Substitutions in a minibinder against Cas4

The target is the CRISPR-associated exonuclease Cas4 from Thermoprotei, or possibly one domain of it. Its site combines a helical face, several strands and the loops beside them.

Target sequence: MKEQLDRLEELRNERIIYVTDLVSCSHKLKLRRLYPELSLRFEPGAVIGNLIHAGLEEILSEEGYQVEYPVERGFEVNGVEYILKGRVDAFHPEKKLVVEIKSSRDTQNKPHEHHVYQLQVYLNLLEVDKGILIYITPDGFLEYSVEREKINIKALIKTLVNDEIHPRWSWECRYCLFRRICSYAYVEK

Starting binder, 63 residues: EPLLAIILEKIQQKGNKGILIALYKFFFPDSDDEDDDERVEKFKEYLEGKVDTYESRTKRYKR

Predicted starting complex, target first:
Amino acid sequence: MKEQLDRLEELRNERIIYVTDLVSCSHKLKLRRLYPELSLRFEPGAVIGNLIHAGLEEILSEEGYQVEYPVERGFEVNGVEYILKGRVDAFHPEKKLVVEIKSSRDTQNKPHEHHVYQLQVYLNLLEVDKGILIYITPDGFLEYSVEREKINIKALIKTLVNDEIHPRWSWECRYCLFRRICSYAYVEK
Amino acid sequence: EPLLAIILEKIQQKGNKGILIALYKFFFPDSDDEDDDERVEKFKEYLEGKVDTYESRTKRYKR
């Protein structure tokens, strides 16, 4: 609750960007800022996922991971100082290992490209070479080891704030909350 | 080695009852006639079978 309210206030500040915004459609951020009330939607399935996520993080905490680890860095783009914010599910400072946990409906078509891209942004922000992407699904558990590849985060911020990539992924519009009101909506064949 | 193996072992041995129930309901959403103690035991049995069959893969980001 408090976290959602804090993010709503930060959404009004155009100089604050989240990692999840950076790896998504640029126009979705604009629409989220125009219609912030739609970002407060509550989904019952999300409650179970949150419980699972919190429980796994508790186990990781016992194994020396810092859970819900905040990351933040400033970037100057177009003469403007932006703050890129994110939160890593688990980070082990001694092992130099970033972990991201995802709940999913099945084991099909994994790993998802936007999940890998999100993890790569974290690896670059933390200057860490290895990340682990874990999927929890009714069909089983999957673990992917991801090696850091260099990303030009400043260029990503530029394309985001200039609204230059919509969608970022060919499948995004199909699942976009704003699809029905978006002038750029694209439906993949 | 694989982090997932460590997580599954910890869940099986000393997992919080609340997390075990939530996982059971997530994995078996149609089983609504059981009490929580039974759910916990069934899920522990399920995990035992999965410890030997989980998958781990290396994936590099490509753009």

All effects on binding and all structures described here are computed, and would need to be checked by experiment. Each mutant is made from the current lead, the best design so far, and compared with it. Residues belong to the binder unless labelled as the target's.

What do Leu4Glu and Tyr61Glu do? Leu4, in the first helix, lies against target Phe141, Leu142 and Glu143, while Tyr61, in the tail, touches target Val116 and Tyr117.

Prediction: Affinity decreases, and no reliable pose emerges. Placing charges against these largely nonpolar surfaces is probably costly.

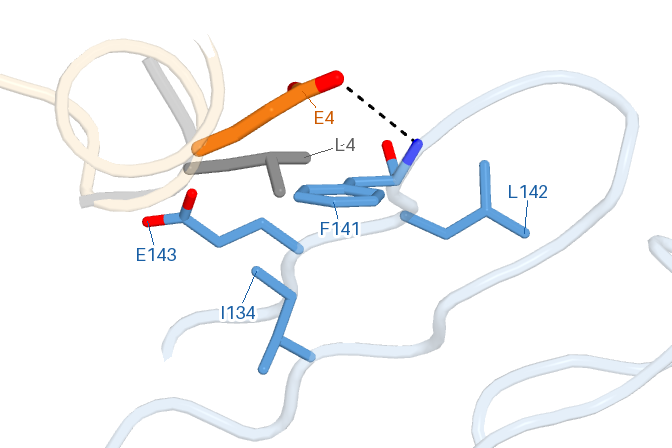
Leu4Glu beside target Phe141, Leu142 and Glu143, with the old side chain gray, the new one orange and target residues blue. Each close-up shows one of several predicted models, with close polar atoms joined by dashes; the text follows the consensus of the predictions, so the two can differ.

How do Leu23Thr, Arg60Lys and Tyr61Phe fare? Leu23, in the second helix, rests on target Ile52, Arg60 grazes target Glu147, and Tyr61 meets target Val116.

Prediction: Computed affinity decreases, leaving the placement uncertain. Smaller, polar threonine may cover target Ile52 poorly, though its effect is not isolated.

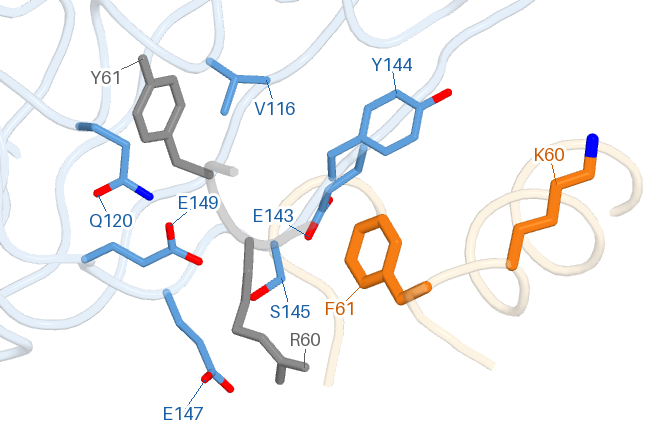
Tyr61Phe and Arg60Lys with target Val116, Gln120 and Glu147.

What follows from Leu3Tyr, Tyr46Arg and Tyr61Asp? Leu3 nestles among target Leu60, Tyr65 and Val99, Tyr46 brushes target Pro138, and Tyr61 covers target Val116.

Prediction: The model gives decreased affinity and no dependable pose. Crowding at position 3 or the loss of two aromatic rings could be responsible.

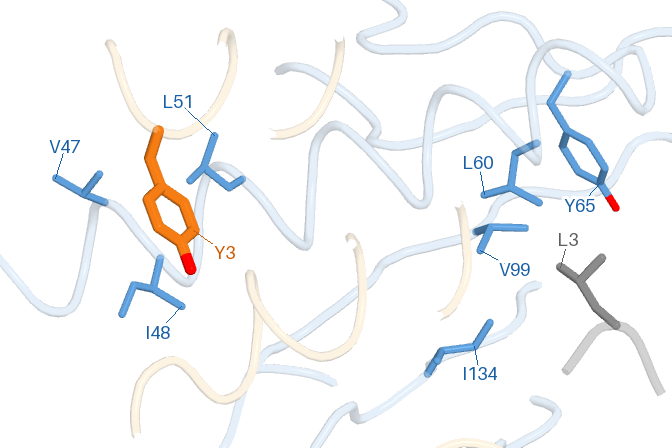
Leu3Tyr with target Leu60, Tyr65 and Val99.

What about Ile6Ala with Leu23Ile? Ile6 leans on target Glu63, and Leu23 on target Ile52.

Prediction: Expected affinity decreases, and the new contacts cannot be assigned. Alanine may be too short to reach the target helix.

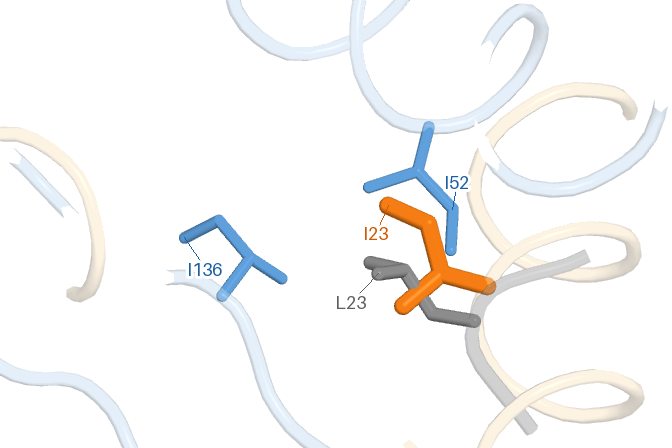
Leu23Ile with target Ile52 and Ile136.

How does the binder respond to Ile11Thr, Thr58Val and Arg60Glu? Ile11 contacts target Leu56 and Ile59. In the binder's strand, Thr58 and Arg60 both skim target Glu147.

Prediction: Modelled affinity decreases, with no settled pose. Threonine may weaken a nonpolar contact, and Glu60 may repel the nearby target glutamates.

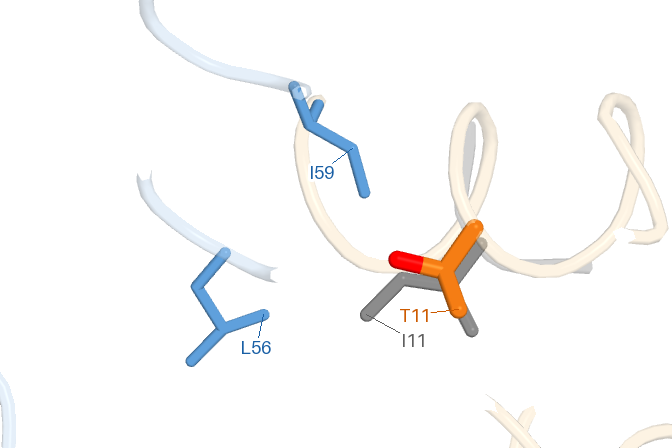
Ile11Thr with target Leu56 and Ile59.

What happens with Pro2Leu and Ile7Thr? Pro2 lightly touches target Glu143, while Ile7 sits against target Leu60.

Prediction: Affinity is expected to decrease, and the binder cannot be placed reliably. A hydroxyl plausibly suits the target leucine poorly, although losing proline could also matter.

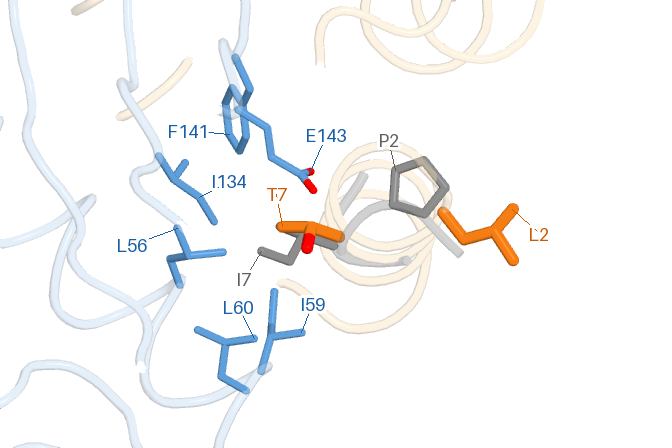
Ile7Thr and Pro2Leu with target Leu60, Ile134 and Glu143.

What comes of Leu8Phe, Lys10Pro and Arg63His? Leu8 touches target Phe141, Lys10 forms a salt bridge with target Glu63, and Arg63 lies near the like charge of target Arg168.

Prediction: Computed affinity decreases without a clear pose. Proline cannot keep the salt bridge and probably disrupts the first helix.

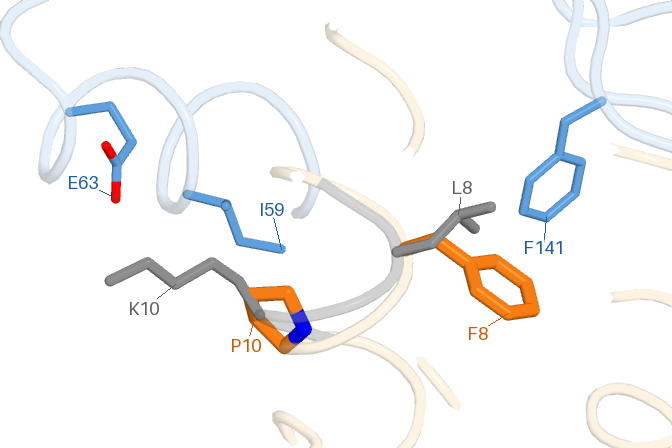
Lys10Pro and Leu8Phe with target Ile59, Glu63 and Phe141.

How do Leu8Ile and Lys59Arg compare? Leu8 meets target Phe141. Lys59 rests on target Pro111 and Tyr144 and pairs its backbone with target Ser145.

Prediction: Modelled affinity increases, and this mutant becomes the current lead. Ile8 keeps the contact with target Phe141. Arg59 hydrogen-bonds to target Tyr144 and pairs with the backbone of target Glu143 as well as Ser145. Firmer strand pairing may explain the gain, though neither substitution is tested alone.

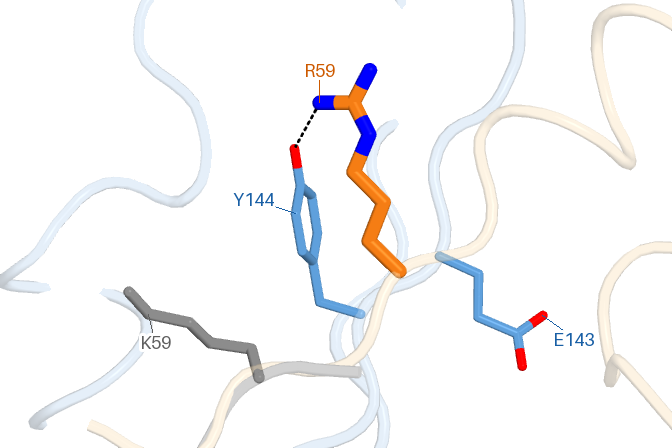
Lys59Arg with target Glu143 and Tyr144.

What do Leu4Ile, Phe26Tyr and Arg57Glu bring? Leu4 lies on target Ile134 and Phe141, Phe26 sits among target Ile52, Arg105 and Ile136, and Arg57 contacts target Asp139 and Leu142.

Prediction: Affinity decreases in the model, and the pose is uncertain. Glu57 may repel target Asp139, or the other side chains may fit less well.

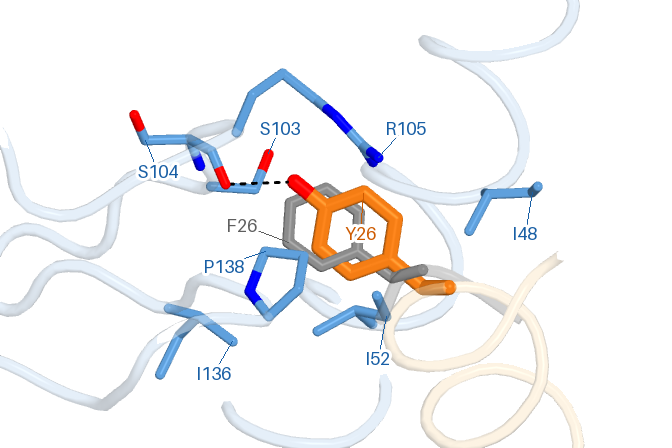
Phe26Tyr with target Ile52, Arg105 and Ile136.

What is the effect of Leu23Phe and Tyr54Asn? Both original residues touch target Phe141, and Leu23 also reaches target Ile52.

Prediction: Expected affinity decreases, with no trustworthy placement. Phenylalanine may crowd the interface, while asparagine offers less nonpolar surface than tyrosine.

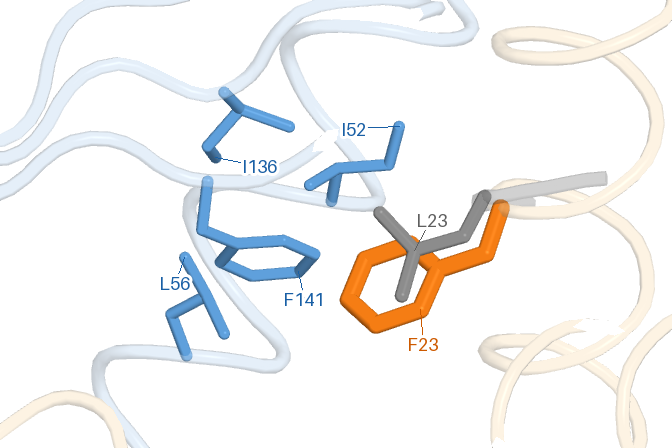
Leu23Phe with target Ile52, Leu56 and Phe141.

What changes with Ile19Leu, Phe26His and Phe27Met, all in the second helix? Ile19 touches target Gly55, Phe26 lies between target Ile52 and Arg105, and Phe27 meets target Thr137, Pro138 and Phe141.

Prediction: Computed affinity increases greatly, and all three join the current lead. Leu19 adds contact with target Ile52. His26 hydrogen-bonds to target Arg105 and the backbone of target Ser104 and Ile136, while Met27 settles against target Ile136, Gly140 and Phe141. A smaller ring and a flexible neighbour may seat the helix better, but the credit belongs to the set.

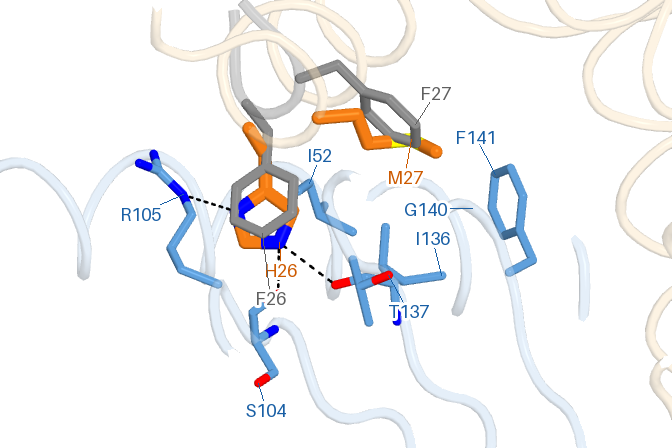
Phe26His and Phe27Met with target Ser104, Arg105, Ile136 and Phe141.

Where do Leu23Ile and His26Val take the design? Both original residues touch target Ile52, and His26 also hydrogen-bonds to target Ser104, Arg105 and Ile136.

Prediction: Modelled affinity is about unchanged, so the current lead stays. Val26 loses those bonds but still rests on target Ile52 and Ile136, and Ile23 gains target Phe141. Either the hydrogen bonds contribute little or the new contacts compensate.

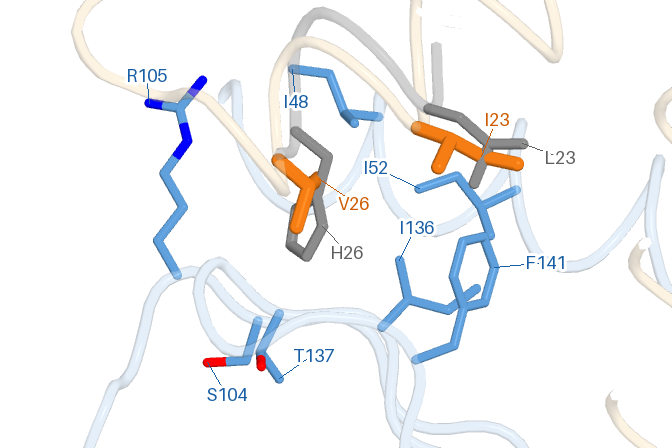
His26Val and Leu23Ile with target Ile52, Ile136 and Phe141.

What results from Ile6Val, Ile11Glu and Arg63Tyr? Ile6 meets target Glu63, Ile11 covers target Leu56, and Arg63 grazes target Tyr117 and Glu149.

Prediction: Expected affinity decreases sharply, and no convincing pose remains. A carboxylate facing target Leu56 is a likely contributor.

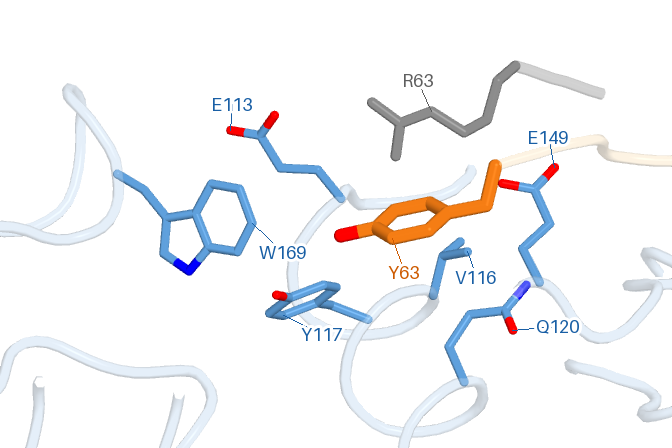
Arg63Tyr with target Tyr117 and Glu149.

How do Leu3Trp, Ile8Lys and Arg57Tyr play out? Leu3 sits among target Leu60, Tyr65 and Val99, Ile8 touches target Phe141, and Arg57 rests on target Leu142.

Prediction: A large decrease in affinity is computed. Trp3 hydrogen-bonds to target Tyr65 but loses target Leu60 and the backbone bond to target Glu143. Lys8 still touches target Phe141, while Tyr57 has no lasting partner. Bulk in the pocket, charge on a nonpolar surface and the lost contacts may all contribute.

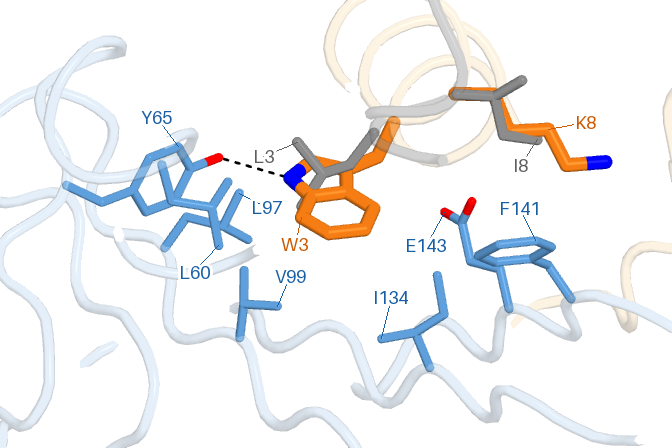
Leu3Trp and Ile8Lys with target Tyr65, Val99 and Phe141.

What happens with Lys50Val and Thr58Val? Lys50, in the third helix, has no consistent target contact, and Thr58 only brushes target Glu143.

Prediction: Modelled affinity increases, and both enter the current lead. Val50 and Phe43 now touch target Phe141, and Val58 lies against target Glu143. Fuller burial of the target ring and valine's preference for strands are plausible reasons. Thr58Val's earlier appearance in a losing mutant shows how a group's outcome can mislead about one member.

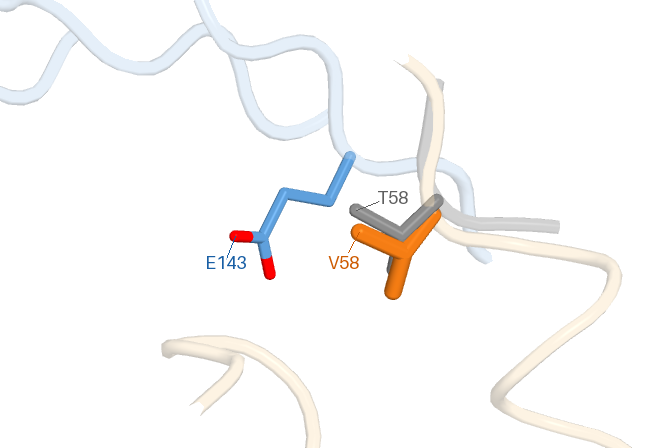
Thr58Val with target Glu143.

What do Ser56Tyr and Arg57Ile do? Ser56 has no regular target partner, whereas Arg57 hydrogen-bonds to the backbone of target Phe141 and pairs its own backbone with target Glu143.

Prediction: Computed affinity decreases steeply. Neither new residue holds a target contact, and Phe43 and Val50 lose target Phe141. Arg57 may help anchor the junction between helix and strand.

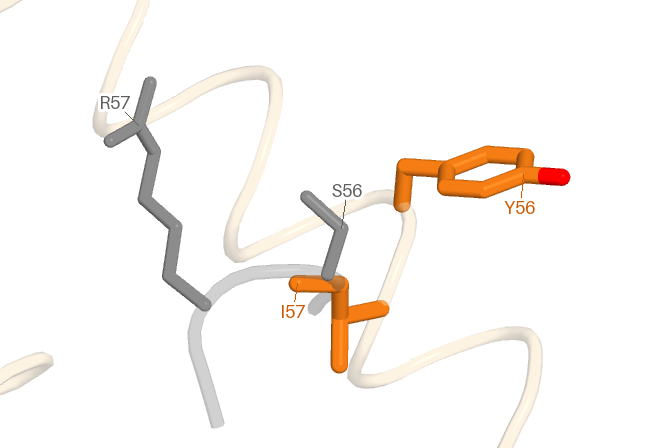
Arg57Ile and Ser56Tyr, with no target residue near enough to draw.

How does Lys10Arg fare alongside Arg57Ile? Lys10 touches target Ile59 and forms a salt bridge with target Glu63, while Arg57 bonds to target Phe141 and Glu143.

Prediction: Expected affinity decreases greatly, and the pose is unresolved. Position 10 keeps its charge, so suspicion falls more on Arg57Ile.

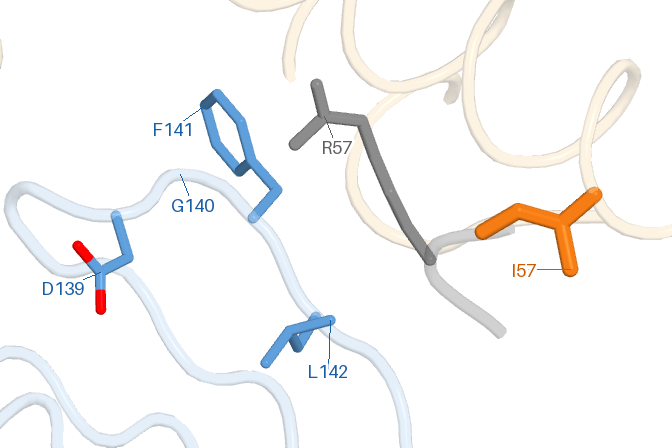
Arg57Ile with target Asp139, Phe141 and Leu142.

What about Leu4Val with Arg57Ile? Leu4 lies against target Ile134 and the target strand from Phe141 to Glu143, which Arg57 also holds.

Prediction: The model shows a large decrease in affinity and no reliable placement. Shorter valine may lose packing, but Arg57Ile is the common factor in three large losses, although it never appears alone.

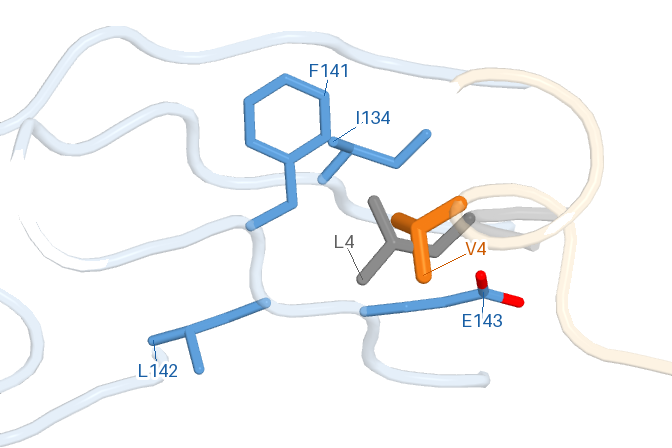
Leu4Val with target Ile134, Phe141, Leu142 and Glu143.

The best design overall carries Leu8Ile, Ile19Leu, Phe26His, Phe27Met, Lys50Val, Thr58Val and Lys59Arg. Its predicted affinity is far above that of the starting binder, and its interface is modelled with confidence.

Final sequence: EPLLAIIIEKIQQKGNKGLLIALYKHMFPDSDDEDDDERVEKFKEYLEGVVDTYESRVRRYKR

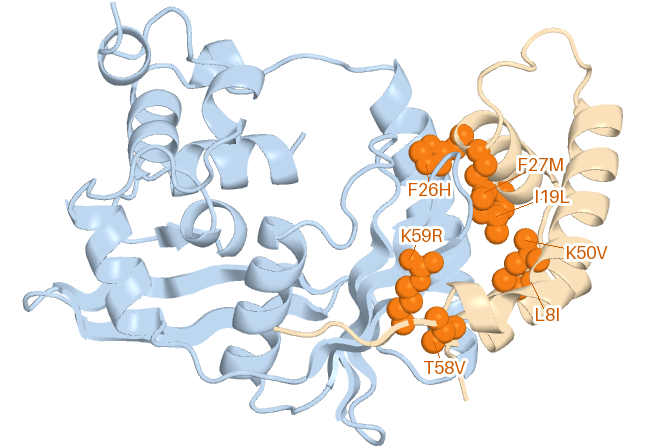
The final complex, with the target pale blue, the binder pale orange and side chains that differ from the start as orange spheres.

The predictions favor a binder that covers the target's nonpolar surface with moderately sized aliphatic side chains. Leu3, Leu4, Ile7, Ile11 and Leu23 cover the area around target Ile52, Leu56, Leu60 and Ile134, while Met27, Phe43, Tyr46, Leu47 and Val50 surround target Phe141. Position 26 suits histidine, though valine does about as well when accompanied by Ile23.

They also favor backbone pairing along target Glu143 to Ser145, with arginine at positions 57 and 59, valine between them and tyrosine at 61. At the edges, positive Lys10, Lys14, Arg60 and Arg63 meet target glutamates. The changes to avoid, all inferred from combined substitutions, are polar or charged residues at positions 4, 7 and 11, large rings at 3 and 23, acids at 61, proline in the first helix and replacement of Arg57.